# Minibinder design review: PTS system fructose-specific EIIABC component

The target is the PTS system fructose-specific EIIABC component from Spirochaetota, possibly a single domain of it.

Target sequence: MVLGSIFSPSLIKVDLESEDKNEVFEELVEVFVANNPHVSRLDLLDAIRAREDKQSTGIMRGIAIPHGQLDSISGVKGVIGISRNGIEYDSLDGEPVHLVFMLFSSCSSCSFHLGVLHRVATLLKDPAFFPSMLEQRSSEGVYSTICKYEDVLLSAFV

Starting binder sequence: SEEERARRKKRVMKRFNELGPEVLKGDRDAFDEVVFILARELIKDRDFPEVDEFLERFEAKLDAQ

A model of the two together, with the target as the first chain:
Amino acid sequence: MVLGSIFSPSLIKVDLESEDKNEVFEELVEVFVANNPHVSRLDLLDAIRAREDKQSTGIMRGIAIPHGQLDSISGVKGVIGISRNGIEYDSLDGEPVHLVFMLFSSCSSCSFHLGVLHRVATLLKDPAFFPSMLEQRSSEGVYSTICKYEDVLLSAFV
Amino acid sequence: SEEERARRKKRVMKRFNELGPEVLKGDRDAFDEVVFILARELIKDRDFPEVDEFLERFEAKLDAQ
């Protein structure tokens, strides 16, 4: 199970306080740094903002996937944020963002990063996944939801 | 339209095949483009098996860890 290993409950923020894109980057990077104290907060923000400047990572249907690459990261690491009120993110469809998957990886882990993103996108194909994530009131509830959906995926024969 | 959807899918797959080798070499711009296209297309269109097949090789490595 990959997503359950990347997104432990301590890497999940259920009640994002942020109202816009810059605030959510800072809020989620704080959660990330609390779990990865040897990684520079400024380097994380710089990587995310450099990527975001190319094109908004607020994709559609309330989902954003901010990401960046840093050599100080081993493998793929990430943090999840949920905002029931919505975040003004400048999403491509013009809608607020409610579910944020923030991912960091080393340049040598690009294949792994793409695999993680593909797994996230595959879970999002189930129309119940997004609402199930948003109705959770605790990071443990969100974590259990991710593991439940990933376990079903891994048990499928097709 | 069905024709527009099919043309979009062909264009996406052509771009993925161009970018894949560059991503594996560590090209950051190629990586950022693949991530963006992947997220947009898979979230937008739940029935795009060609992209799933392209990326399943990466997932197989993930589960072996």

All structures and outcomes here are computed, with each change in binding judged by how a structure prediction model scores the interface and none measured by experiment.

Step 1. R46K makes no real difference by the score, so the starting sequence remains the best design so far. In a binder loop, R46 lies against the target's K125 and P127 and hydrogen-bonds to the K125 backbone. Lysine gives up these contacts while keeping a positive charge near the target's R61, which suggests that they contribute little.

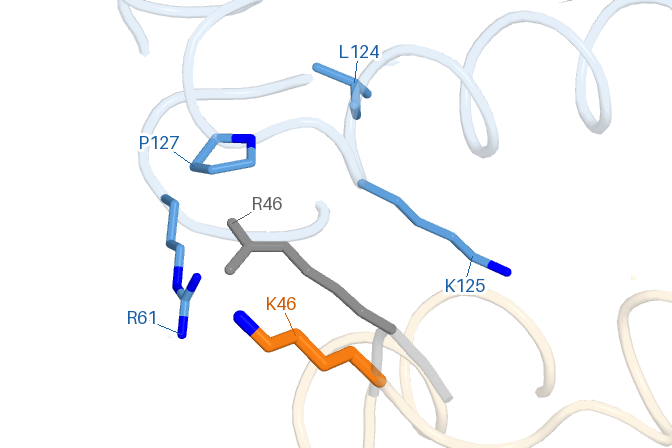
R46K near target R61, K125 and P127, with the old side chain in gray, the new one in orange and target residues in blue. In every panel, a dashed line is a polar contact in that particular model; the text counts only contacts that most of the models share.

Step 2. R46W performs on a par with the best design so far in silico and is set aside. Tryptophan rests against the target's K125, losing the hydrogen bond but also removing the like charge beside target R61. Those effects may cancel, or this loop position may simply matter little.

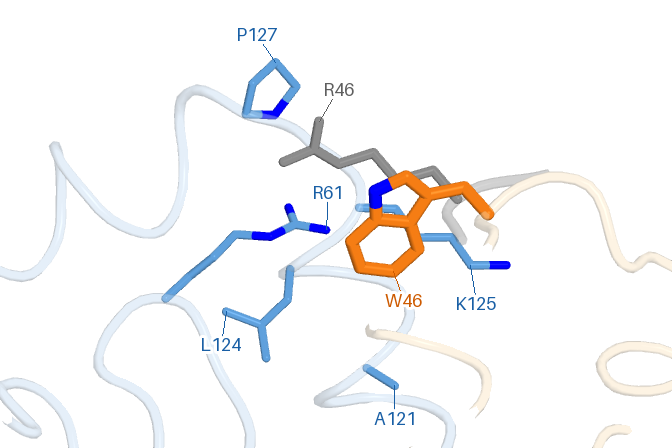
R46W with target R61, A121, L124, K125 and P127.

Step 3. R40F is computed to be neutral and is not kept. From binder helix 2, arginine only grazes the target's I59 and M60, whereas phenylalanine settles against both and reaches target L92. An aromatic ring suits these nonpolar loop residues, so the contacts do not explain the lack of gain.

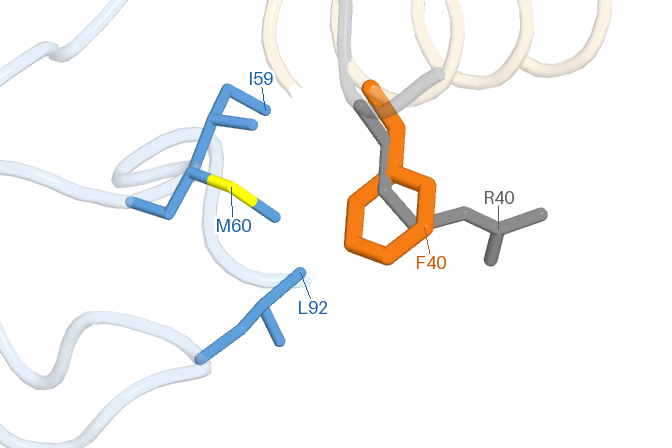
R40F beside target I59, M60 and L92.

Step 4. With L62I, the design is about as likely to bind, by the model, and leucine stays. On binder helix 3, L62 touches the target's V2, F112, G115 and V116. Isoleucine, which branches closer to the backbone, keeps all but V116, and the patch appears to accept either hydrophobic shape.

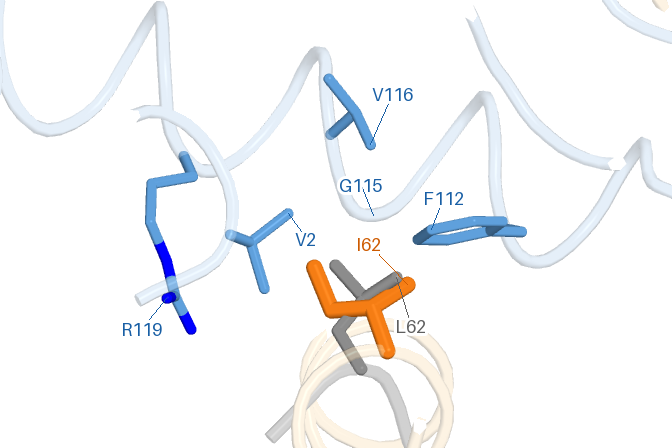
L62I among target V2, F112, G115 and V116.

Step 5. F36I/R40K ties with the best design so far by the score, and neither swap is kept. In helix 2, F36 contacts the target's Q55 and L92, while isoleucine meets target R51, T57 and I59 instead. K40 sits more firmly against target I59 than arginine does. Helix 3 contacts also shift, with binder E59 trading its hydrogen bond to target H118 for bonds to S111 and G115, to no net effect.

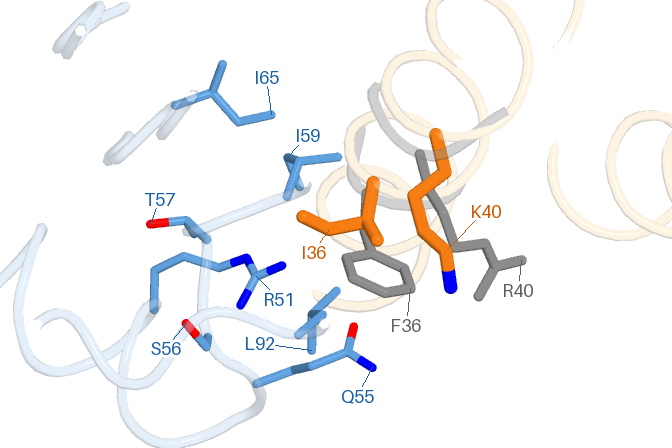
F36I/R40K with target R51, Q55, T57, I59 and L92.

Step 6. F58Y leaves in silico performance essentially unchanged and is dropped. Either ring on helix 3 lies against the target's S111 and L114. The added hydroxyl finds no hydrogen-bond partner on the target, which may be why it adds nothing.

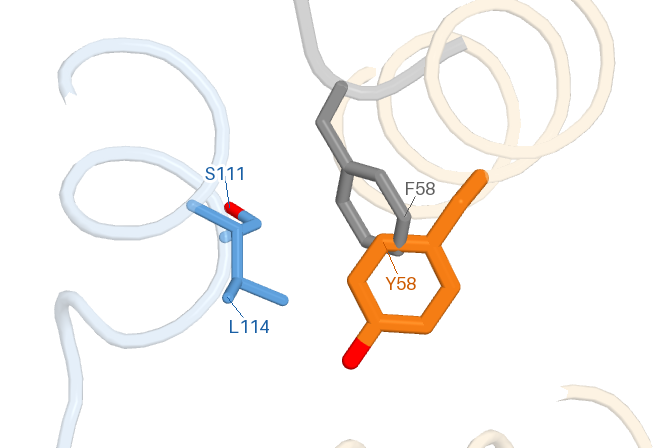
F58Y by target S111 and L114, with the old binder overlaid on the new pose.

Step 7. V35I/E56H is computed to be neither favorable nor unfavorable and is not carried forward. V35 in helix 2 touches the target's H67 and L117, and the larger isoleucine also reaches L114. On helix 3, E56 merely brushes target H118, and histidine there has no lasting contact. Small opposing effects cannot be excluded, since the swaps come together.

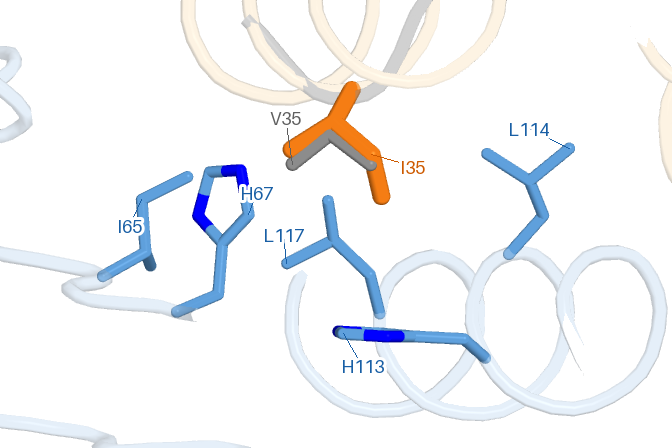
V35I among target H67, L114 and L117.

Step 8. A39Q is level with the best design so far by the score, so alanine stays. Its methyl group on helix 2 fits against the target's I59 and I65, whereas glutamine hydrogen-bonds to target R51. Other contacts disappear, including the salt bridge from binder D29 to target K54, and these losses plausibly offset the new bond.

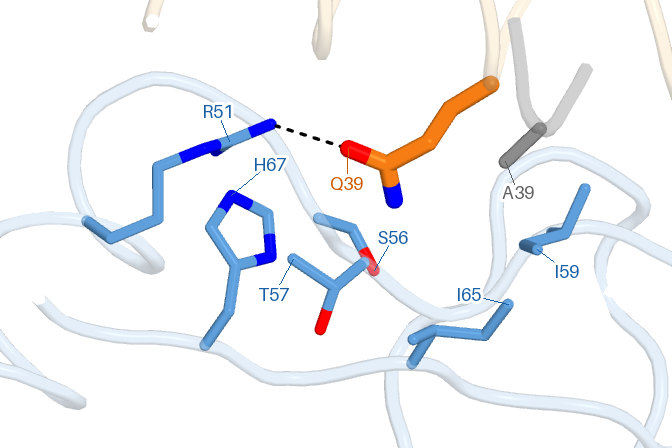
A39Q with target R51, I59 and I65.

Step 9. L38K/D63Q underperforms in silico and is rejected. Beforehand, L38 on helix 2 leans on the target's L117, and D63 on helix 3 forms a salt bridge with target R119. The model cannot place the variant reliably, so its contacts are unknown. Putting a charge against a hydrophobic surface is a plausible cause, but so is removing the salt bridge, and the pair does not separate them.

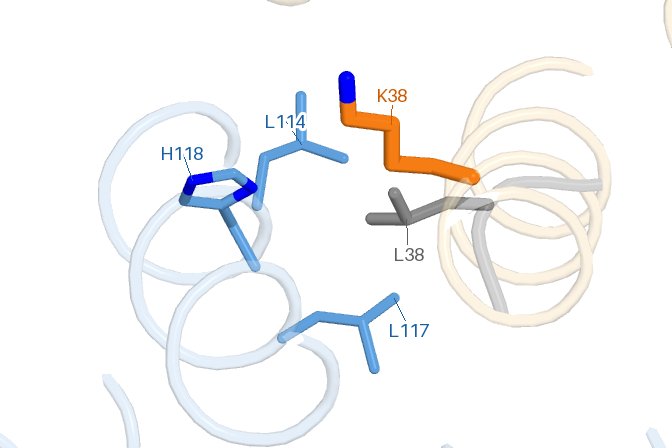
L38K near target L114, L117 and H118.

Step 10. D52Q makes the design no more or less likely to bind, by the model, and is not kept. On helix 3, aspartate hydrogen-bonds to the target's H118 and pairs with the charge of K125. Glutamine keeps the hydrogen bond and rests against H118 but cannot form the salt bridge. That bridge seems dispensable, though new contacts such as binder L38 with target L114 may compensate.

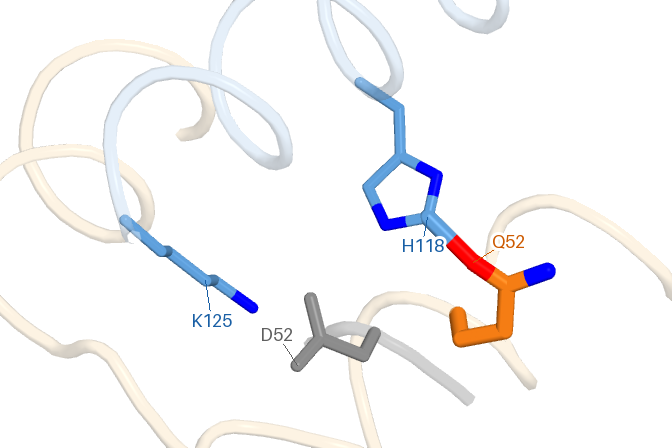
D52Q beside target H118 and K125.

Step 11. E59R is far superior by the score and becomes the best design so far. The helix 3 glutamate engages the target's H118 and forms a salt bridge with R119. Arginine instead lies along target S111, L114 and G115, hydrogen-bonding to both the side chain and the backbone of S111. Binder D63 also gains a hydrogen bond to S111, and binder L62 meets target C110, while some nonpolar contacts lapse elsewhere. Arginine's long stem and hydrogen-bond donors probably anchor helix 3 at the start of this target helix in a way glutamate cannot.

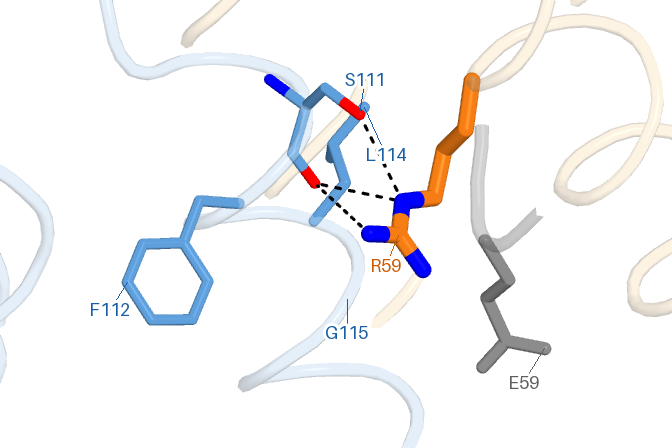
E59R with target S111, F112, L114 and G115, the old binder superimposed on the new pose.

Step 12. D32G outperforms the E59R design in silico and is carried forward. The helix 2 aspartate touches the target's R51 and forms a salt bridge with K54. Glycine loses these, but its backbone hydrogen-bonds to target H67. Nearby, binder R28 gains a salt bridge with target D71, binder D29 a backbone hydrogen bond to target R51, and binder R40 a contact with target L92. Removing the side chain may let the helix seat more closely, outweighing glycine's usual cost in a helix.

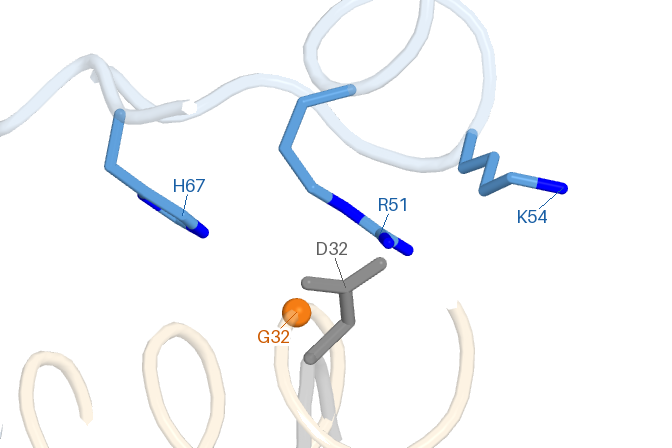
D32G near target R51, K54 and H67.

Step 13. F58L is computed to be neutral against the best design so far, now D32G/E59R, and phenylalanine stays. Leucine preserves the contact with the target's L114, while binder I43 exchanges target I59 for A121. Together with step 6, this suggests that position 58 can cover L114 with or without an aromatic ring.

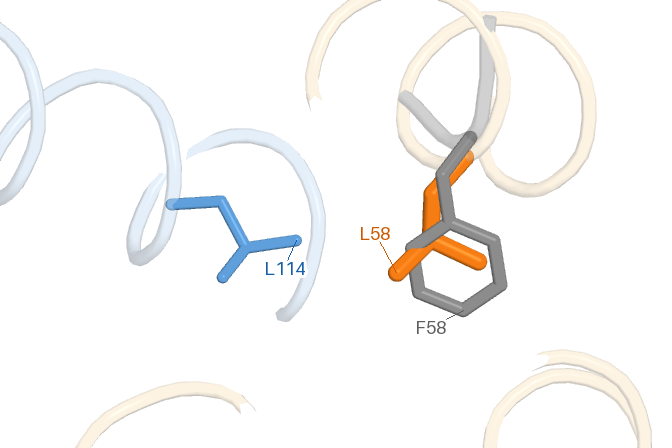
F58L beside target L114.

Step 14. I43L/D47P makes the design more likely to bind, by the model, and both swaps join the best design so far. At the end of helix 2, I43 nestles among the target's I59, M60 and L124, with a backbone hydrogen bond to R61. Leucine retains all this and adds target A121, though some neighboring binder contacts fade. In the following loop, D47 has no persistent partner and proline only skims target K125. Leucine may fit the hydrophobic patch better, or proline may stiffen the loop, but neither can be credited alone.

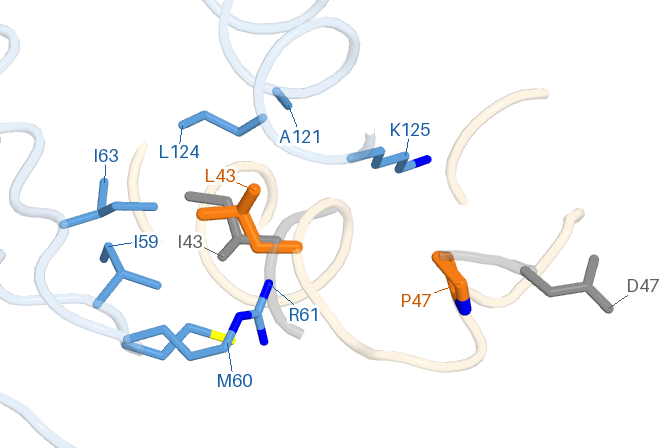
I43L/D47P with target I59, M60, R61, A121, L124 and K125.

Step 15. F36G matches the best design so far in silico and is not adopted. The ring's contacts with the target's Q55, I59 and L92 vanish, leaving a glancing approach to H67, and binder G32 loses its hydrogen bond. Binder R40 now hydrogen-bonds to target Q55 and covers L92, which may explain why so large a side chain can go without penalty.

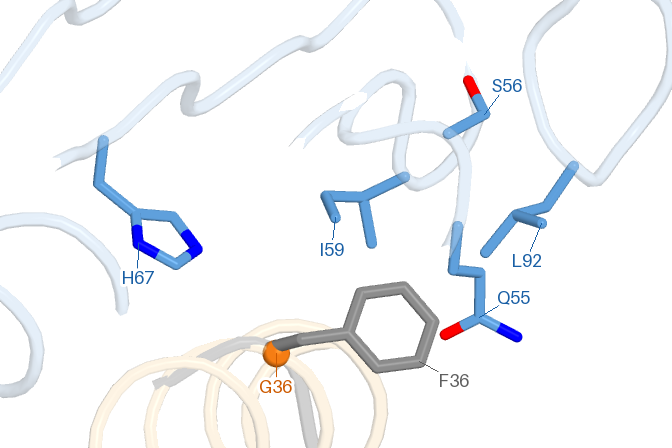
F36G among target Q55, I59, H67 and L92.

Step 16. F31N is markedly inferior by the score and is discarded. From helix 2, phenylalanine sits among the target's Q69, C110, H113 and L114. The smaller, polar asparagine reaches only Q69 and C110. Farther along, binder L38 parts from target L117 and binder A39 from target I59, and new contacts at binder V34 and F36 do not make up the difference. The ring appears to fill a pocket that helps position the whole helix.

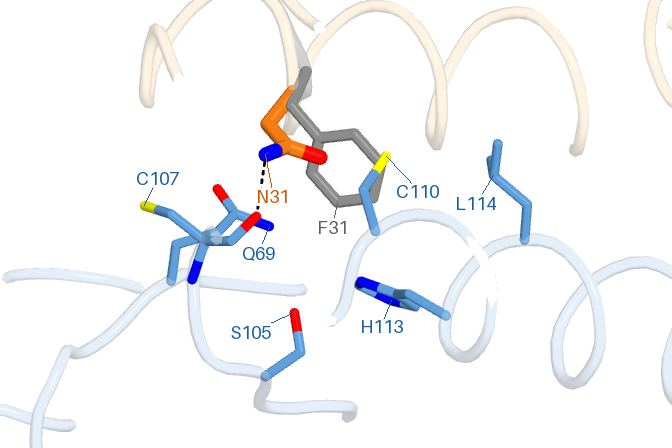
F31N with target Q69, C110, H113 and L114.

Step 17. K10A/D52S is computed to have no appreciable effect, and neither swap is kept. Position 10 on binder helix 1 makes no sustained contact with the target as either residue. Serine at 52 loses the aspartate's hydrogen bond to target H118, and binder L42 also leaves H118, while binder K44 gains a backbone hydrogen bond to target K125. As in step 10, the charge at 52 seems unnecessary.

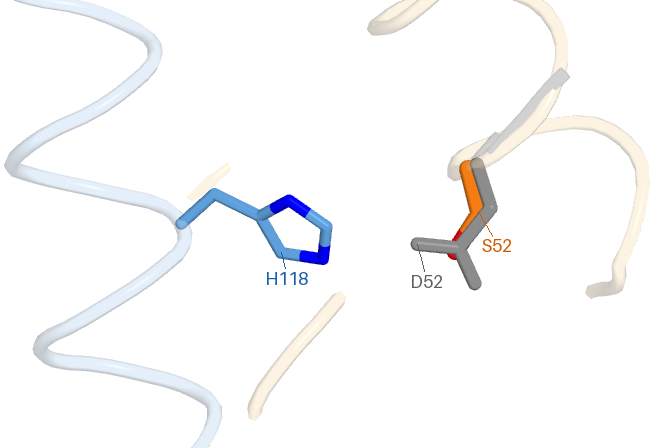
D52S beside target H118.

Step 18. F36R/A39M comes out even by the score, leaving the best design so far unchanged. Arginine keeps the phenylalanine's contacts with the target's Q55 and L92, adding a hydrogen bond to Q55 but losing I59. Where alanine touches target I59, methionine extends to I65, L117 and A121. Binder G32 loses its bond to target H67 and binder L38 its contact with L117, so gains and losses appear to balance.

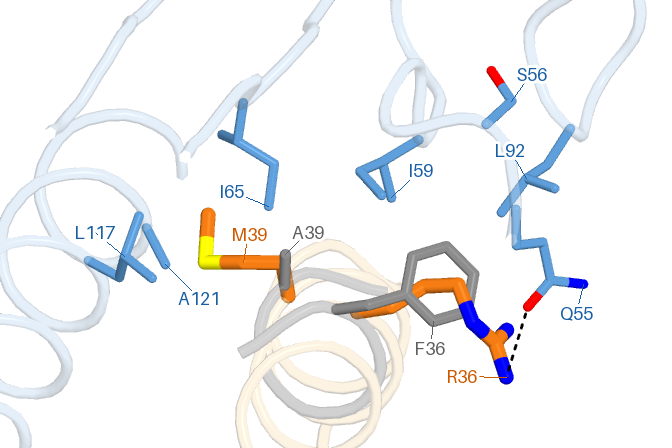
F36R/A39M with target Q55, I59, I65, L92, L117 and A121.

The best design overall is that of step 14, carrying D32G/I43L/D47P/E59R. It far outperforms the starting binder in silico, and its interface is predicted with confidence.

Final binder sequence: SEEERARRKKRVMKRFNELGPEVLKGDRDAFGEVVFILARELLKDRPFPEVDEFLERFRAKLDAQ

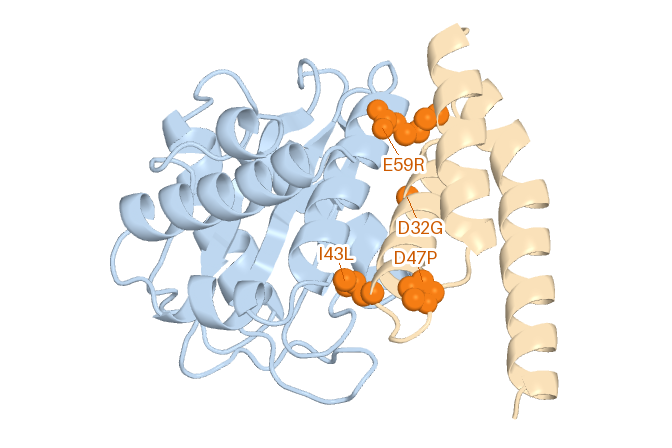
The final complex, with the target in pale blue, the binder in pale orange and the side chains changed by D32G/I43L/D47P/E59R as orange spheres.

The predictions favor a binder that sets helices 2 and 3 against the target's helical stretch from C110 to K125, with helix 2 also covering target H67, Q69 and the loop around I59. The clearest preferences are at binder positions 31 and 59: a large hydrophobic ring at 31 for the pocket by target C110, H113 and L114, and arginine at 59 to hydrogen-bond with target S111. Glycine is favored over aspartate at binder position 32, facing target H67. Leucine at binder position 43, against target I59, M60, A121 and L124, is favored together with proline at 47, with evidence only for the pair.

Binder positions 35, 36, 39, 40, 46, 52, 58 and 62 accept the swaps tried without predicted gain, although 35, 58 and 62 are tested only with largely hydrophobic side chains. Extra contacts at these positions are not enough to improve predicted binding, and a salt bridge is not always worth preserving, as positions 32 and 59 show. The predictions argue most strongly against a small polar residue such as asparagine at 31, and also against combining a lysine at 38, opposite target L117, with loss of the binder's acid at 63.